# Side-chain swaps in a minibinder against ScpB

The target is the SMC-Scp complex subunit ScpB from Gemmatimonadota: MAARPHRLSAASLETLAIIAYRQPIGRAEIEEIRGVNVGGVLKSLHERGLIDVVGRGEGLGRPLLYGTTPLFLEQFALRHLEELPRADELAVALRAEPRPL

The starting binder has 63 residues: GEEESEEEEAERNRRIYRELLRAARRLKKFLKENPEAAEDIEVRRYAFVLKMLAAYMRAVYGL

The two are predicted to dock like this:
């Protein structure tokens, strides 16, 4: 049946989504987008093997940059990251019509 | 021109987000009626993409 205790919380899913779409990305930028501290969520996602450090950024402190892992691709049935569409691409595929105002 | 106003962009993003939620609800109903489809890799990928993009838009655009 289902492995219910492995669901991602809404906070974790939002943070994972930001990383998946914006990687490589640092904690400060994630927190700016989310409006909250994300230390615990980053630790949880890392412990689950869904994200990892992929580099260091420019600027003061040389912050760690995060990205998704091969386990992320496998667990979510993605062959590669390019299978994640942009919002406008998926809206077209769903037959949503962009409406001029 | 080359750029929407902030209000026009926000309305467009809200419309897209609602379409994603609607598609996700339709998929959930389809899987309830066809539980064996949940093991189809194309269906799983589609379900995940809808969920991820909705979560991304919610976080980035404050939806």
């Amino acid at each position: 049946m289902a492995a219910r205790p492995h669901r991602l919380s809404a906070a974790s899913l939002e943070t994972l989504a930001i990383i998946a779409y914006r990687q490589p990305i640092g904690r400060a930028e994630i927190e700016e987008i989310r409006g909250v501290n994300v230390g615990g969520v980053l630790k949880s996602l890392h412990e689950r093997g869904l994200i990892d450090v992929v580099g260091r950024g420019e600027g003061l402190g040389r912050p760690l940059l995060y990205g998704t892992t091969p386990l992320f691709l496998e667990q979510f049935a993605l062959r590669h990251l390019e299978e994640l569409p942009r919002a406008d691409e998926l809206a077209v595929a769903l037959r949503a019509e962009p409406r001029p105002l | 021109g080359e750029e929407e106003s902030e209000e026009e962009e926000a309305e467009r993003n809200r419309r897209i987000y609602r379409e994603l939620l609607r598609a996700a609800r339709r998929l959930k109903k389809f899987l309830k009626e066809n539980p064996e489809a949940a093991e189809d890799i194309e269906v799983r990928r589609y379900a995940f993409v809808l969920k991820m993009l909705a979560a991304y838009m919610r976080a980035v655009y404050g939806l």

The binder's helix 3 supplies most of the starting interface. Its F48, M52 and L53 meet a largely nonpolar surface that includes target A17, Y21, F72, F76 and L90. Binder Y56 hydrogen-bonds to target R22, while binder R45 and R58 form salt bridges with target E83 and E14, respectively. Binder helix 1 rests against target L90, A91 and L94.

All structures and effects described here are computational predictions, untested by experiment. Each design is compared with the parent sequence, the best one found up to that point.

## I41P and M57N

Predicted affinity decreases with the paired helix 3 swaps I41P and M57N. The original side chains rest on target A77 and A87, respectively, which their replacements only graze. Lost nonpolar contact or proline's disturbance of the helix could be responsible, but the two swaps cannot be separated.

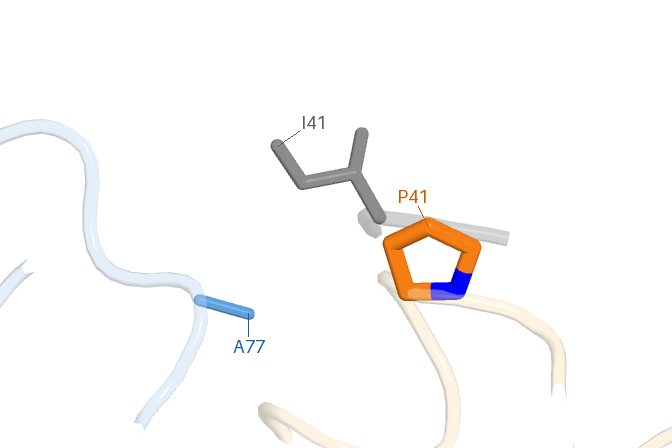
Binder I41P beside target A77, with the old side chain in gray, the new one in orange and the target in blue. Dashes in these pictures mark polar contacts in a single prediction; the text counts only contacts that most of the models share.

## R45H and A55W

The design carrying R45H and A55W ranks far lower, and its placement on the target is uncertain. In the parent sequence, R45 bonds to target E83 and the backbone of target A77, while A55 sits against target L13 and E14. Histidine may be too short, or tryptophan too bulky, to preserve this fit.

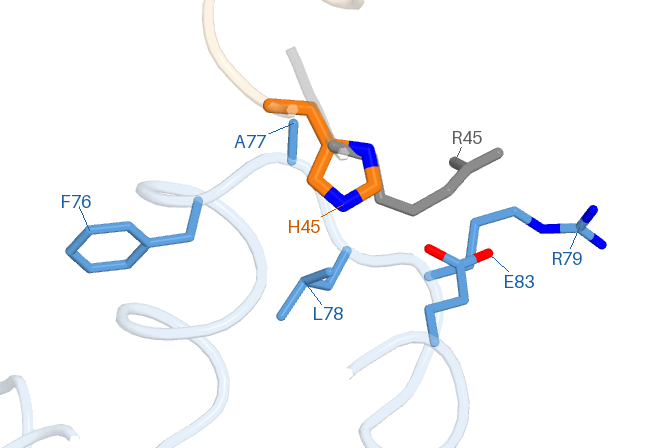
Binder R45H with target A77, L78, R79 and E83.

## R15W

R15W, in helix 1, leaves predicted affinity about the same. The arginine has no consistent partner, whereas tryptophan lies against target A91 and R95. The added contact brings no evident benefit, and the swap is not kept.

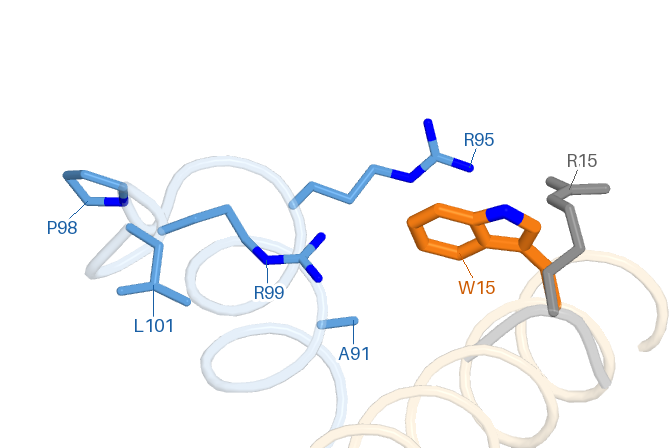
Binder R15W with target residues including A91 and R95.

## L53F

L53F is computed to be unfavorable. Phenylalanine keeps leucine's contacts with target Y21, A87 and L90 and adds target R86, but the binder shifts. Binder M52 loses target F72, and binder M57 loses target A87, suggesting that the ring fits only at its neighbors' expense.

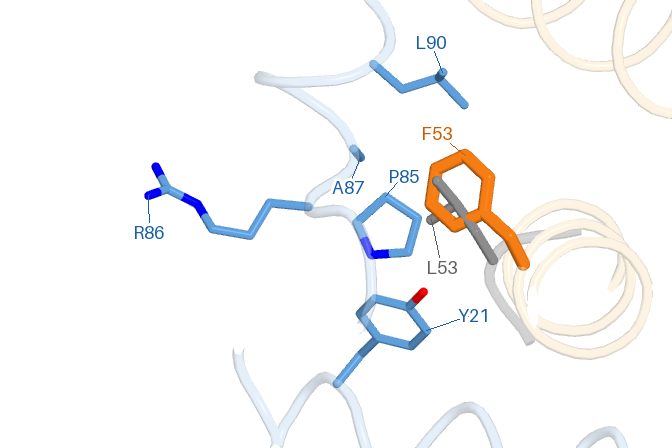
Binder L53F among target Y21, R86, A87 and L90.

## E19M and L50M

Together, E19M and L50M rank level with the parent sequence, which is retained. In helix 1, the glutamate only brushes target L94, while methionine settles against target A91, L94 and R95. Binder position 50 stays marginal to target L90, and binder R45 loses its hydrogen bond to target A77. Gains and losses may cancel.

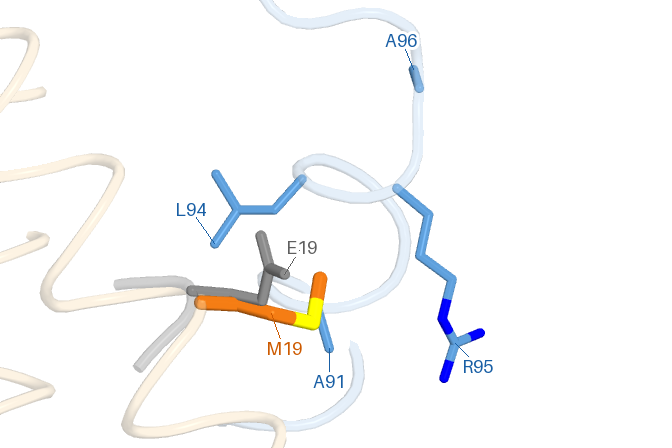
Binder E19M near target A91, L94 and R95.

## F48A and A59D

Combining F48A with A59D gives what is expected to be a much weaker binder, with no reliable bound arrangement. The first swap removes a ring that contacts target F72, F76 and L78. The second puts a negative charge where alanine meets target E14 and I18. Either could disrupt the interface.

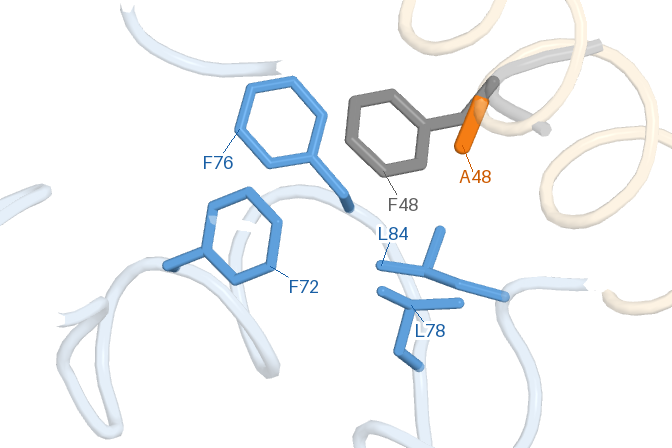
Binder F48A, overlaid on the parent sequence's pose, with target F72, F76, L78 and L84.

## M57R

M57R is computed to be roughly neutral and is not carried forward. Methionine's contact with target A87 becomes a hydrogen bond to that residue's backbone. Elsewhere, binder R26 gains a salt bridge with target E97, while binder K51 and L53 lose target L13 and L90, respectively. The interface seems to trade contacts without net gain.

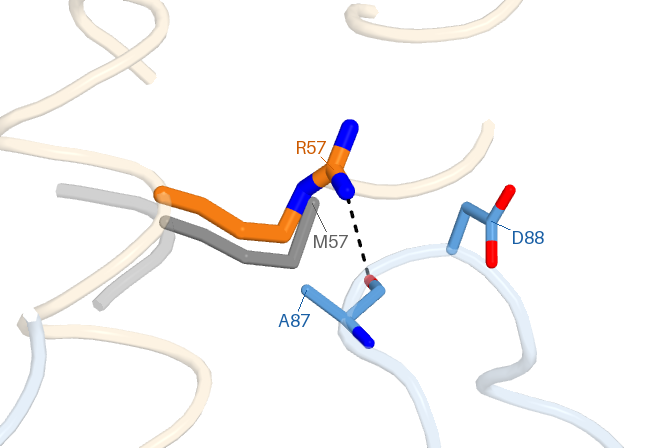
Binder M57R beside target A87 and D88.

## Y56N

Predicted affinity decreases sharply with Y56N, and the binder can no longer be placed with confidence. Tyrosine spans target A17, I18, Y21 and R22 and hydrogen-bonds to the last of these. Asparagine can also form hydrogen bonds, but probably lacks the reach and broad surface needed here.

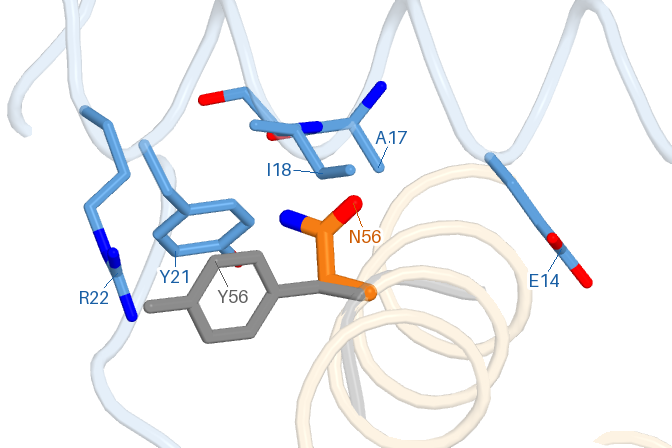
Binder Y56N, overlaid on the parent sequence's pose, with target A17, I18, Y21 and R22.

## A55M

The A55M design ranks lower. Methionine retains alanine's contacts with target L13 and E14 and reaches target A10, but binder R45 loses its hydrogen bond to target A77. A larger side chain may alter how helix 3 sits, which would also fit the earlier design containing A55W.

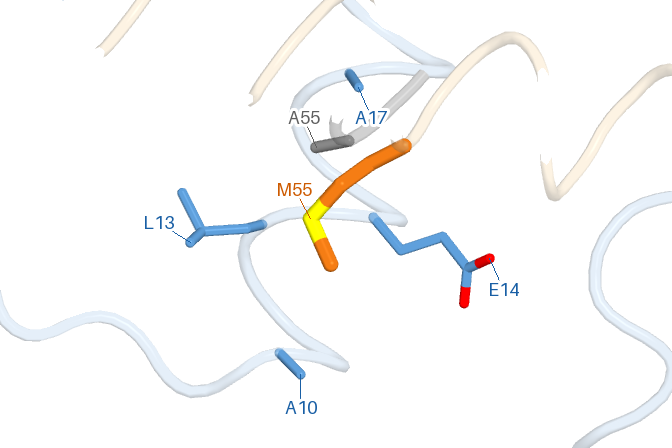
Binder A55M with target A10, L13, E14 and A17.

## R58L

R58L is expected to give a weaker binder. Arginine forms a salt bridge with target E14, which leucine scarcely reaches. A shorter, nonpolar side chain cannot complement the carboxylate, so the lost charge pair is the likely cause.

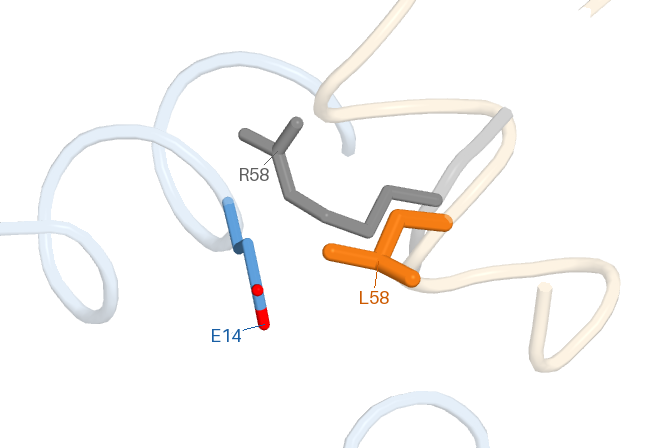
Binder R58L opposite target E14.

## Y46E and F48N

Predicted affinity increases with the paired helix 3 swaps Y46E and F48N, and this design becomes the parent sequence. Binder Y46 makes only glancing contact with target L94, whereas glutamate forms a salt bridge with target R99. At binder position 48, asparagine gives up the ring's contacts with target F72 and L78, but stays against target F76 and hydrogen-bonds to its backbone.

Binder M52 also gains contact with target F76, and binder L20 with target L94. Both new polar interactions could help, though this design alone cannot divide the credit.

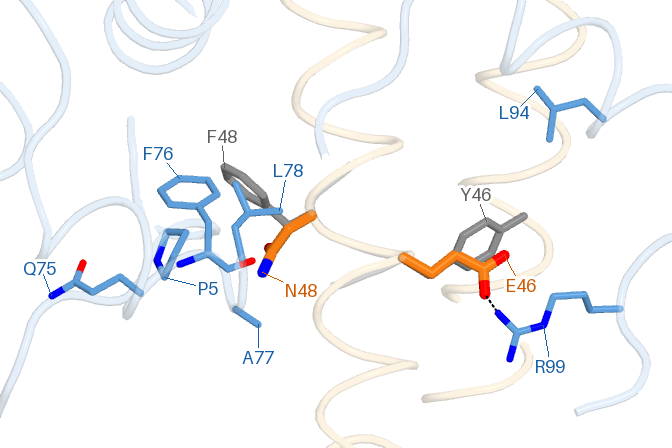
Binder F48N and Y46E with target residues including F76, L78, L94 and R99.

## R45Y

With R45Y, the design ranks lower than the new parent sequence. Arginine lies along target A77, L78 and E83. Tyrosine keeps the latter two and hydrogen-bonds to the backbone of target E83, but loses target A77. A flexible, positive side chain may better suit a surface bearing this glutamate, although the parent sequence shows no salt bridge here.

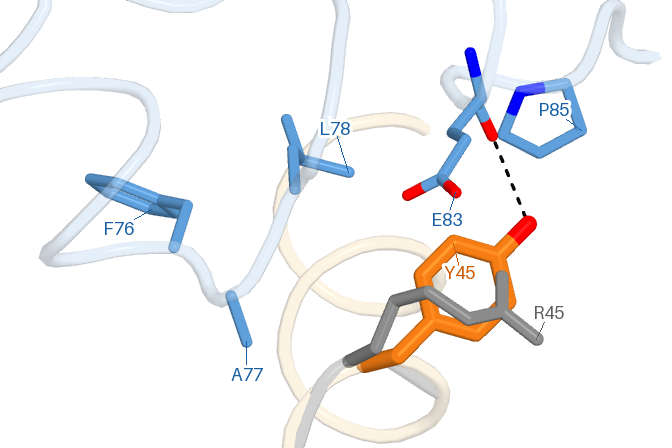
Binder R45Y near target A77, L78 and E83.

## N48F

Restoring phenylalanine through N48F is computed to be unfavorable. The ring regains target F72, but the hydrogen bond to the backbone of target F76 disappears. Binder M52 loses target F76 and L84, and binder L20 loses target L94.

Because binder E46 remains, this comparison isolates a benefit of N48. Its small amide probably helps by satisfying a backbone group and leaving room for binder position 52, one helical turn away.

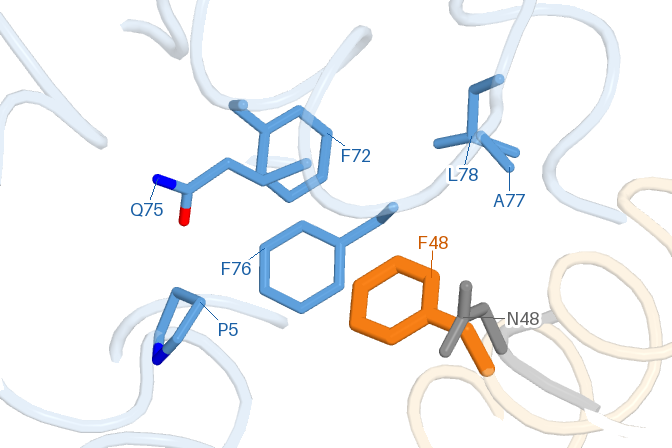
Binder N48F with target residues including F72, F76 and L78.

## R58N

R58N ranks far lower. Asparagine hydrogen-bonds to target E14, replacing arginine's salt bridge and close packing, while binder L53 and M57 both lose target A87. Taken with R58L, this suggests that the position needs length and positive charge, for which a neutral hydrogen bond is a poor substitute.

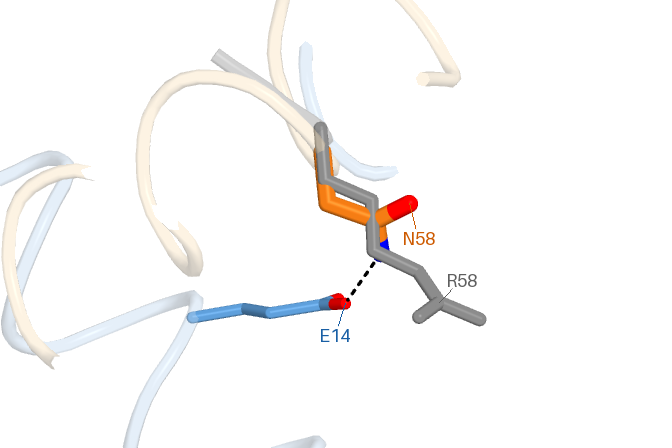
Binder R58N opposite target E14.

## M52L

M52L increases predicted affinity and joins the parent sequence. Methionine contacts target L16, A17, F72, F76 and L84, of which leucine keeps only A17, F72 and F76. The contacts alone do not explain the gain. Leucine is less flexible and may pay a smaller penalty for settling into this hydrophobic patch.

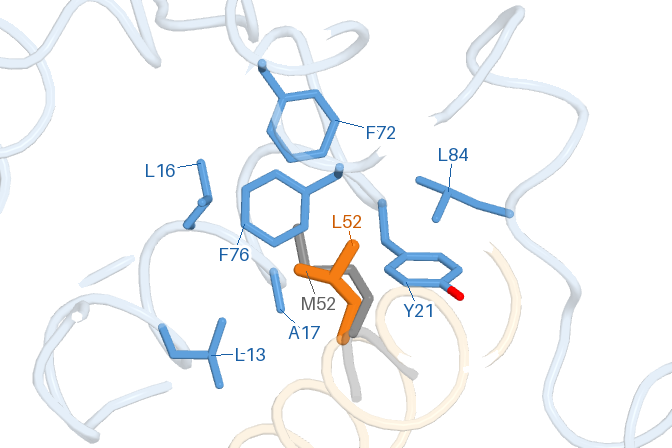
Binder M52L among target L16, A17, F72, F76 and L84.

## F30L and A59D

The pairing of F30L and A59D is computed to be strongly unfavorable and yields no dependable complex. Binder F30, in helix 1, has no stable target contact in the parent sequence, while binder A59 sits against target E14 and I18. Aspartate there would face a like charge and a nonpolar side chain. Both designs containing A59D rank far lower, making it the likelier cause, although it is never tested alone.

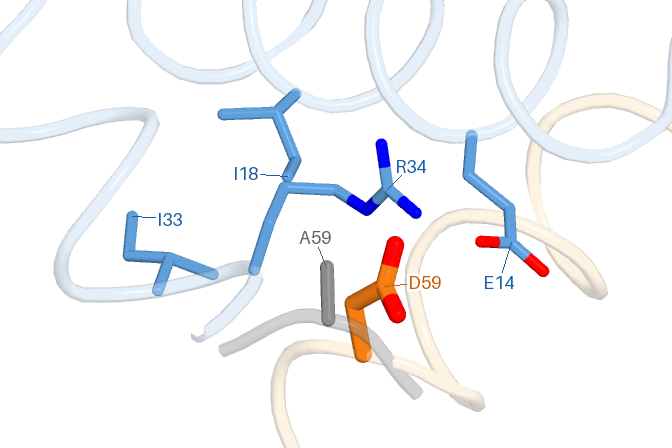
Binder A59D with target E14, I18, I33 and R34.

## Y46E, F48N and M52L together

The best design carries Y46E, F48N and M52L. It ranks far higher than the starting binder, and its interface is predicted with confidence.

Its sequence is: GEEESEEEEAERNRRIYRELLRAARRLKKFLKENPEAAEDIEVRREANVLKLLAAYMRAVYGL

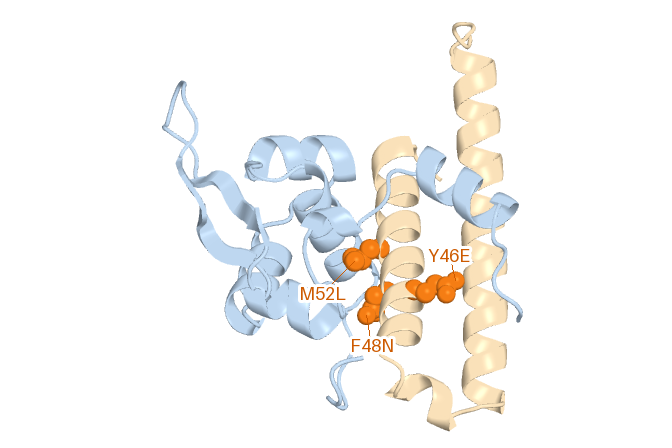
The final complex, with the target in pale blue, the binder in pale orange and the side chains changed by Y46E, F48N and M52L as orange spheres.

Against ScpB, the predictions favor an interface carried by binder helix 3, with moderately sized hydrophobic side chains at its center. Leucine suits position 52, against target A17, F72 and F76, and position 53, against target Y21, A87 and L90. Tyrosine at binder position 56 supplies both a broad surface and a hydrogen bond to target R22.

Around this center, they favor polar side chains with specific partners: asparagine at 48 for the backbone of target F76, arginine at 58 for target E14, and arginine over tyrosine at 45, along target A77 and L78. Binder E46 is retained, but its own benefit is unproven, and its salt bridge is absent from the final interface.

Binder positions 55 and 59 appear best left as alanine. The predictions argue against extra bulk at 53 or 55, a short polar residue at 56, loss of charge at 58 and, probably, an acid at 59. Added contacts from binder helix 1 bring no clear gain in predicted affinity.